Side-chain replacements in a nanobody modelled against ParE

Target, plasmid stabilization system protein ParE from Epilithonimonas: MEIEIVWTDRAEKGLFKTIEYLKSNWTKKEILRLEDNIHKFIERIKLQPSLYPKTIRFKHLHKGMVDENNYIVYKINPKKKQIVIINFRDGKQKSIY

Starting nanobody (VHH): DVQLQESGGGLVQAGGSLRLSCAASGSFSKALSSGWWRQAPGKEREFVARISRAGVTELADSVKGRFTISIDSAENTLALQMNRLKPEDTAVYYCFAYFGRDYWGQGTQVTVSS

The site on ParE comprised a helical surface, running from Glu12 to Lys46 and mixing hydrophobic with charged side chains, and the neighbouring N-terminal loop and strand, Glu2 to Trp7. All structures and binding outcomes were computed, and none came from measurement. Numbering is sequential along each chain, and replacements always refer to the nanobody. Each candidate was built on, and compared with, the running best.

1. Arg53Tyr altered CDR2 of the starting design, which had no reliable pose from which to read contacts. This replacement raised predicted affinity, and the candidate became the running best. Tyr53 lay against ParE Leu15 and Ile19, a hydrophobic patch that probably suited an aromatic ring better than a charged group.

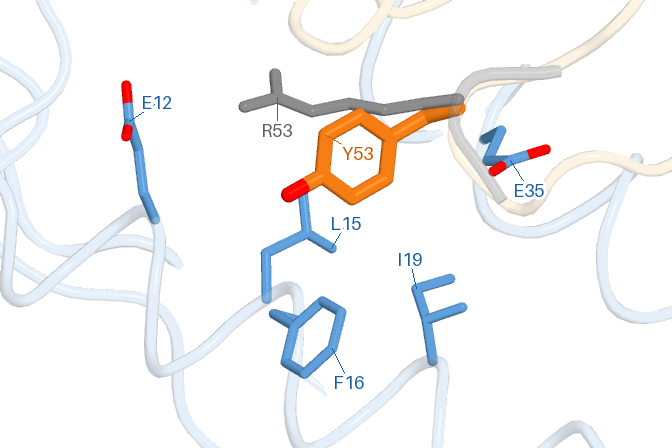
Arg53Tyr beside ParE Leu15, Phe16 and Ile19, with the old side chain gray, the new one orange and target residues blue. The close-ups each come from a single predicted structure, whose polar contacts are dashed; only those that persist from model to model count as bonds in the text.

2. Tyr98Arg replaced a CDR3 residue that rested on ParE His39, Ile42 and Glu43 and hydrogen-bonded to Glu43. Predicted affinity went down sharply. No dependable pose remained, suggesting that a possible charge pair with Glu43 could not substitute for the phenol ring.

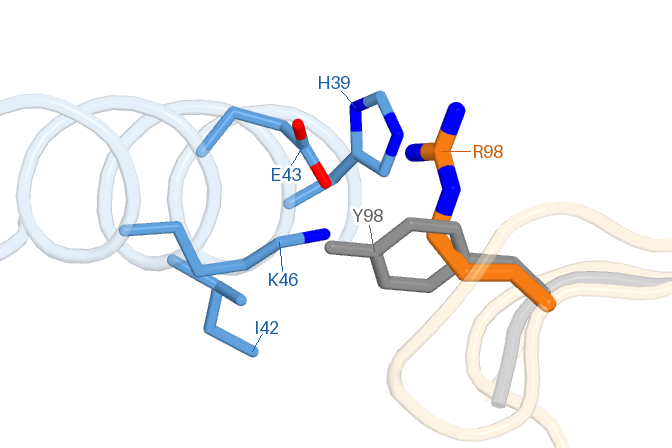
Tyr98Arg laid onto the earlier pose, with ParE His39, Ile42 and Glu43.

3. Tyr53Arg/Glu58Asp changed two CDR2 residues, the tyrosine on ParE Leu15 and Ile19 and a glutamate that grazed ParE Leu32. The modelled complex formed less readily. Arg53 still touched the patch, made a backbone hydrogen bond to ParE Glu35 and paired with ParE Glu12, while Asp58 contacted ParE Leu32. Nanobody Lys30 lost its own salt bridge to Glu12, so arginine may merely have displaced it, although the two replacements were not separated.

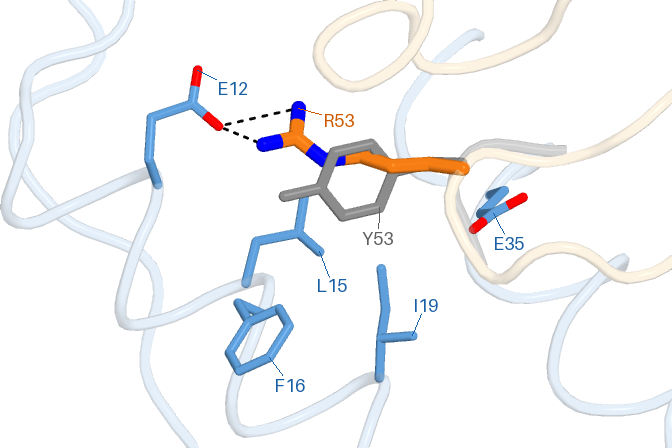
Tyr53Arg with ParE Glu12, Leu15, Ile19 and Glu35.

4. Tyr98Pro exchanged the ring that contacted ParE His39, Ile42 and Glu43 for proline, which greatly hurt predicted binding. The nanobody could no longer be placed with confidence. Proline lacks tyrosine's reach and hydroxyl, and may also have distorted CDR3.

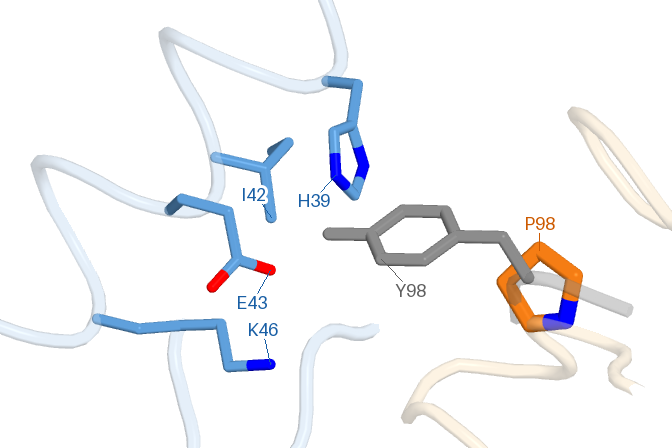
Tyr98Pro with ParE His39, Ile42 and Glu43.

5. Ser52Met removed a CDR2 hydroxyl that hydrogen-bonded to ParE Glu35. It lowered predicted affinity severely and left the pose uncertain. Methionine cannot donate that bond and was probably too long for the space.

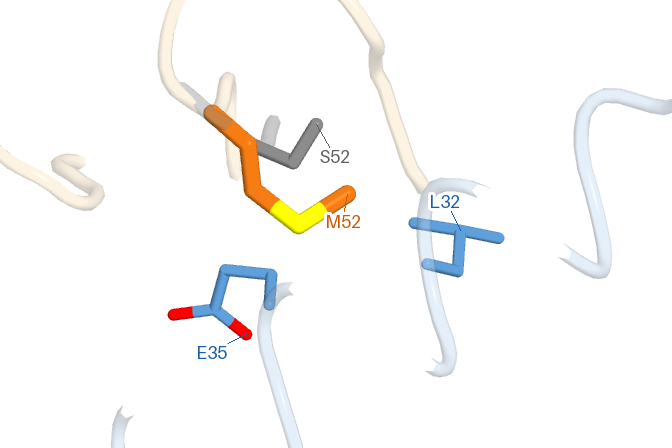
Ser52Met with ParE Leu32 and Glu35.

6. Lys30Asn replaced the CDR1 lysine that formed a salt bridge with ParE Glu12. Predicted affinity went down. Asn30 made no lasting target contact, presumably because a short, neutral amide could not stand in for lysine's reach and charge.

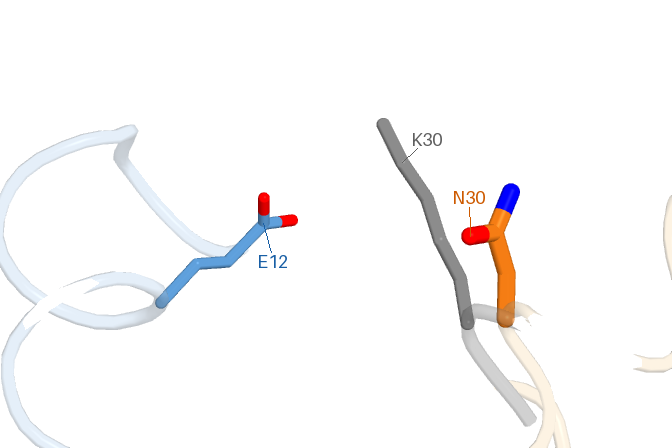
Lys30Asn with ParE Glu12.

7. Leu32Gly/Tyr53Glu changed a CDR1 leucine lying against ParE Glu35, Ile38 and His39, along with the tyrosine on ParE Leu15 and Ile19. The modelled complex formed far less readily, with no settled pose. Deleting a packing side chain and putting a carboxylate on a hydrophobic patch were both plausible causes.

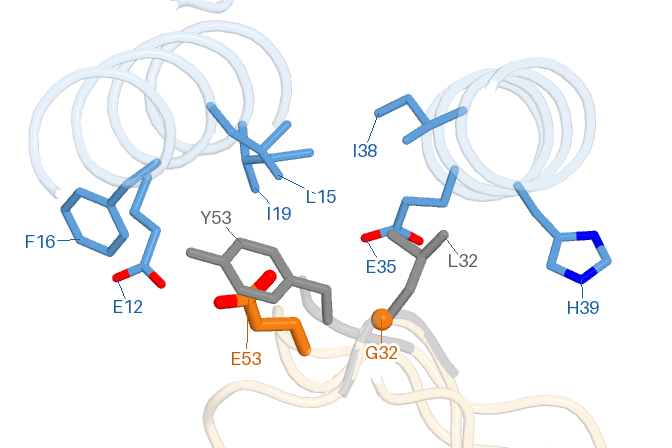
Leu32Gly/Tyr53Glu laid onto the earlier pose, with ParE Leu15, Ile19, Ile38 and His39.

8. Ala54His enlarged a CDR2 residue that touched ParE Ile19 and hydrogen-bonded through its backbone to ParE Lys23 and Glu35. It hurt predicted binding badly, and no reliable pose emerged. With the backbone so close to the target, there was probably little room for a ring.

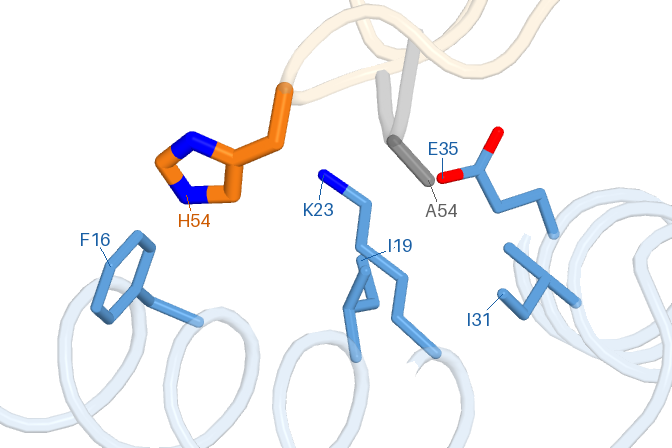
Ala54His with ParE Ile19, Lys23 and Glu35.

9. Tyr53His put a different aromatic residue at the position covering ParE Leu15 and Ile19. This lowered predicted affinity steeply and left the complex ill defined. The smaller, more polar imidazole was probably a poor match for those aliphatic side chains.

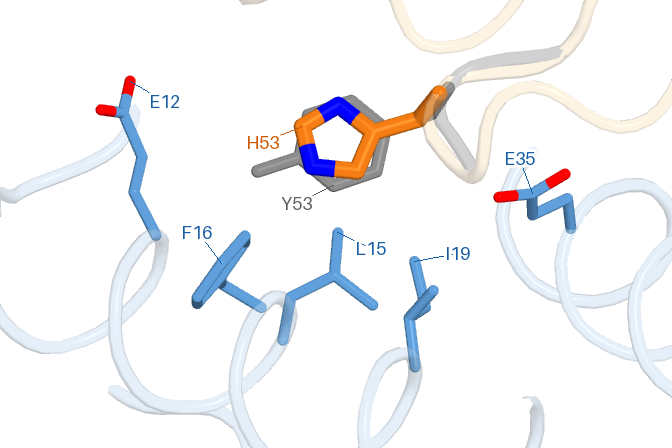
Tyr53His with ParE Leu15, Phe16 and Ile19.

10. Arg50Tyr/Asp102Tyr replaced a CDR2 arginine paired with ParE Asp36 and a CDR3 aspartate that brushed ParE His39. Predicted affinity fell a long way, and the pose became uncertain. Either the missing salt bridge or the added bulk at position 102 could have been responsible.

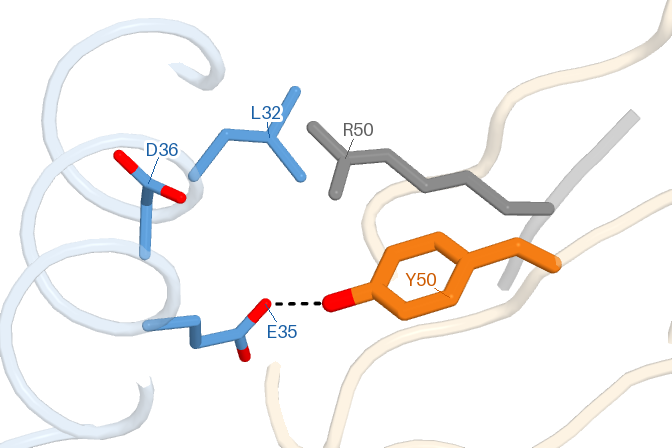
Arg50Tyr with ParE Leu32, Glu35 and Asp36.

11. Ala54Phe placed a hydrophobic ring on the residue beside ParE Ile19, Lys23 and Glu35. The modelled complex formed much less readily and had no trustworthy pose. Together with histidine, this pointed to size as the likely obstacle.

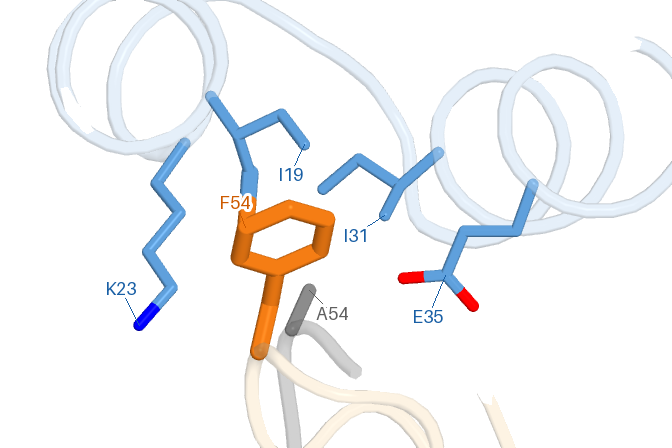
Ala54Phe with ParE Ile19, Lys23 and Glu35.

12. Arg101Asn shortened a CDR3 residue that lay against ParE Glu2 and formed a salt bridge with it. This greatly helped predicted binding, and the candidate became the running best. Asn101 hydrogen-bonded to the backbone of ParE Ile3 and Ile5 and packed against Glu4. Its short amide probably suited the strand edge better than a long, flexible side chain. Elsewhere, nanobody Leu32 moved from ParE Glu35, Ile38 and His39 to Trp7, while nanobody Tyr53 and Lys30 gained packing on ParE Phe16 and Glu12, respectively.

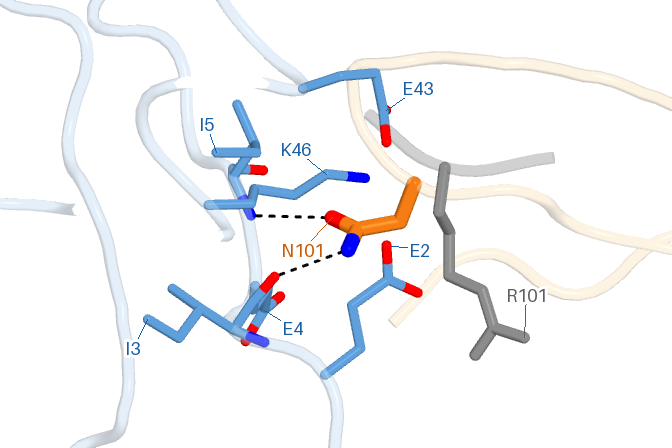
Arg101Asn with ParE Glu2, Ile3, Glu4 and Ile5.

13. Ala54Asp introduced a charge where the nanobody backbone bonded to ParE Lys23 and Glu35. It lowered predicted affinity drastically, leaving no dependable pose. Aspartate, like the two rings, was probably too large, and repulsion from Glu35 may have added to the cost.

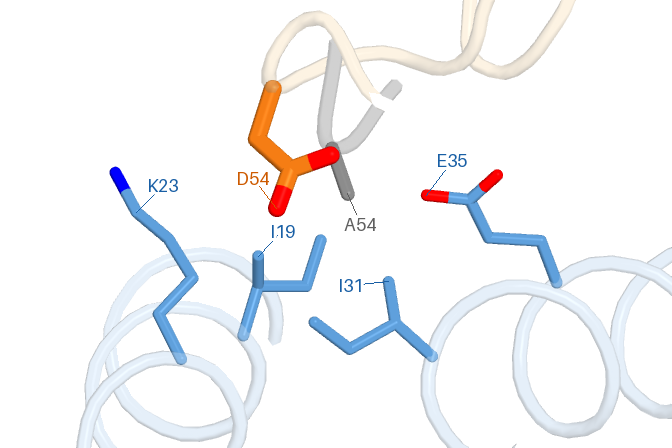
Ala54Asp with ParE Ile19, Lys23 and Glu35.

14. Val56Ile added one carbon to a CDR2 side chain resting on ParE Lys28 and Leu32. Predicted affinity went up, making this the running best. Ile56 kept both contacts and also reached ParE Ile31, apparently covering the hydrophobic surface more fully.

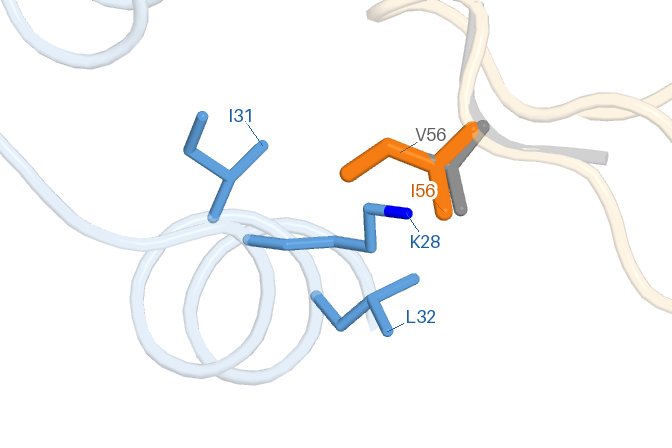
Val56Ile with ParE Lys28, Ile31 and Leu32.

15. Phe99Tyr/Asp102Ser changed two CDR3 residues, of which the first bonded through its backbone to ParE Trp7 and the second by then had no persistent target contact. The modelled complex formed more readily, and both replacements entered the running best. Tyr99 kept the backbone bond, Ser102 stayed clear of the target, and nanobody Asn101 gained packing on ParE Ile5. The benefit may have come through loop shape, but could not be assigned to either replacement.

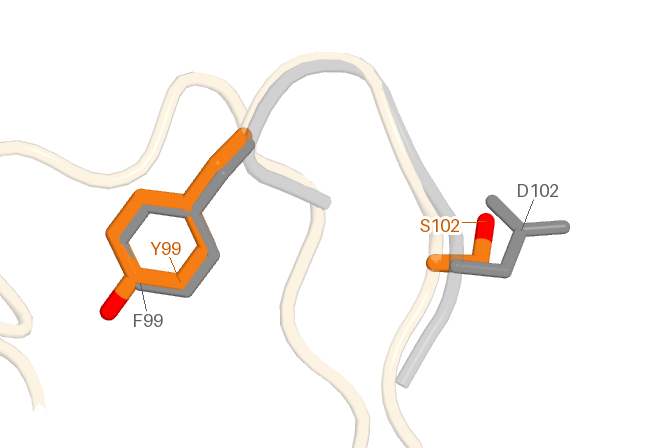
Phe99Tyr/Asp102Ser, with no target residue near enough to be drawn.

16. Tyr99Val removed the ring from a residue whose only target contact was its backbone bond to ParE Trp7. This hurt predicted binding. The bond survived, but nanobody Asn101 lost its packing on ParE Ile5, suggesting that the ring had helped to position CDR3.

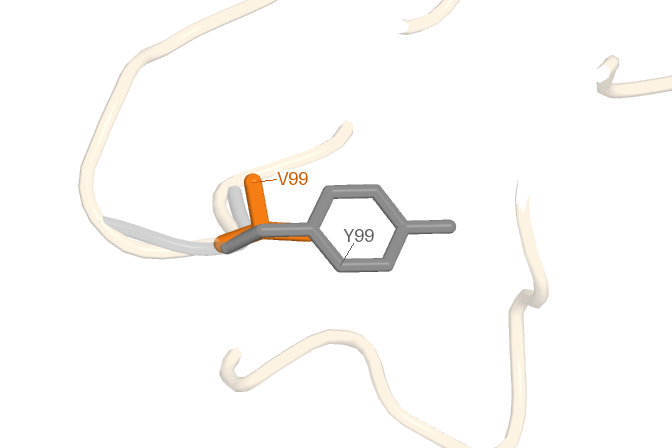
Tyr99Val, with no target residue near enough to be drawn.

17. Ser52Asn substituted an amide for the hydroxyl bonded to ParE Glu35. It lowered predicted affinity markedly. Asn52 bonded to and packed against Glu35, and further contacts appeared, including a salt bridge from nanobody Arg50 to the same glutamate. However, nanobody Tyr53 and Ala54 lost their backbone bonds to Glu35, and Tyr53 left ParE Phe16. The larger side chain seemed to have pushed CDR2 out of its close fit.

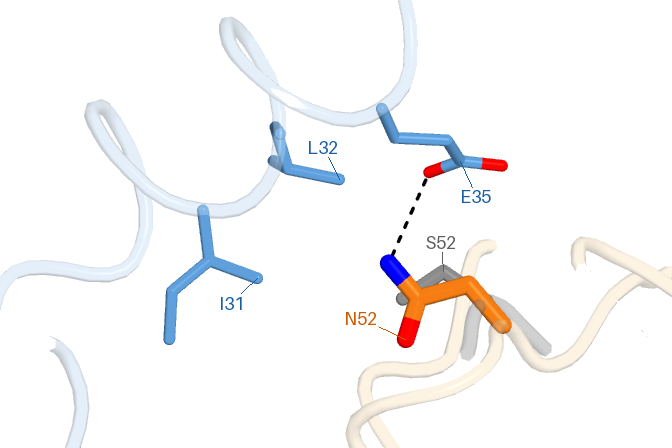
Ser52Asn with ParE Ile31, Leu32 and Glu35.

18. Tyr98Leu replaced the tyrosine that now packed against ParE His39 and hydrogen-bonded to both His39 and Glu43. Predicted affinity dropped sharply. Leu98 still touched His39 but made neither bond, and nanobody Leu32 lost contact with ParE Trp7. Hydrophobic bulk alone appeared insufficient here.

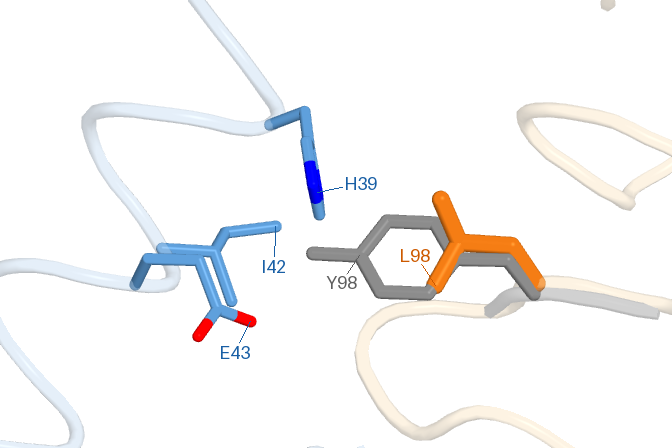
Tyr98Leu with ParE His39, Ile42 and Glu43.

19. Tyr99Pro altered the residue whose backbone bonded to ParE Trp7. The modelled complex formed far less readily and lacked a credible pose. Proline has no amide hydrogen and restricts the backbone, either of which could have disrupted the pairing that valine preserved.

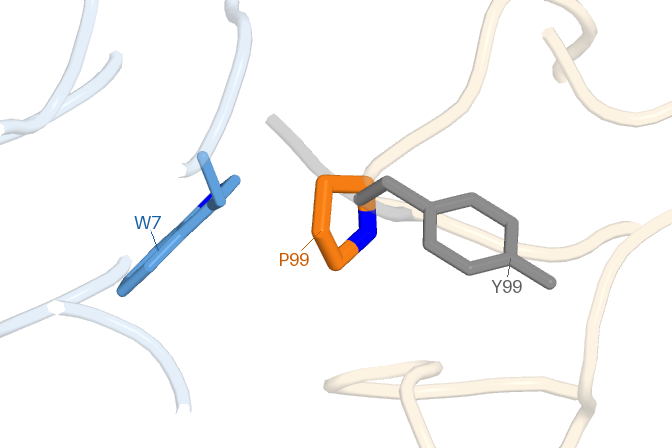
Tyr99Pro laid onto the earlier pose, with ParE Trp7.

The best design overall was candidate 15, carrying Arg53Tyr/Val56Ile/Phe99Tyr/Arg101Asn/Asp102Ser. It had a confidently modelled interface and was predicted to bind far better than the starting nanobody.

Final nanobody: DVQLQESGGGLVQAGGSLRLSCAASGSFSKALSSGWWRQAPGKEREFVARISYAGITELADSVKGRFTISIDSAENTLALQMNRLKPEDTAVYYCFAYYGNSYWGQGTQVTVSS

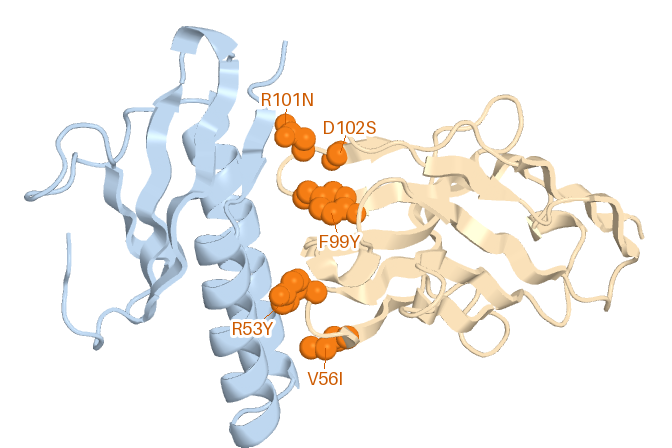
The final complex, with ParE pale blue, the nanobody pale orange and side chains differing from the start as orange spheres.

On the ParE helices, the predictions favored tyrosine at nanobody position 53 over ParE Leu15, Phe16 and Ile19, and isoleucine at 56 against ParE Lys28, Ile31 and Leu32. Between them, small residues, Ser52 and Ala54, appeared to let the serine hydroxyl and CDR2 backbone bond to ParE Glu35. Lysine at 30 supplied a charge partner for ParE Glu12, and tyrosine at 98 offered both a ring and hydrogen bonds to ParE His39 and Glu43.

At the ParE N-terminal strand, the predictions favored asparagine at nanobody position 101, bonding to Glu2 and the backbone of Ile3 and Ile5, and an aromatic residue at 99, whose backbone paired with Trp7. Nanobody Leu32 also rested on Trp7, and the Gly100 backbone bonded to ParE Lys46. The predictions disfavored enlarging positions 52 or 54, placing histidine or a charged residue at 53, losing Lys30 or Tyr98, and introducing proline at 98 or 99.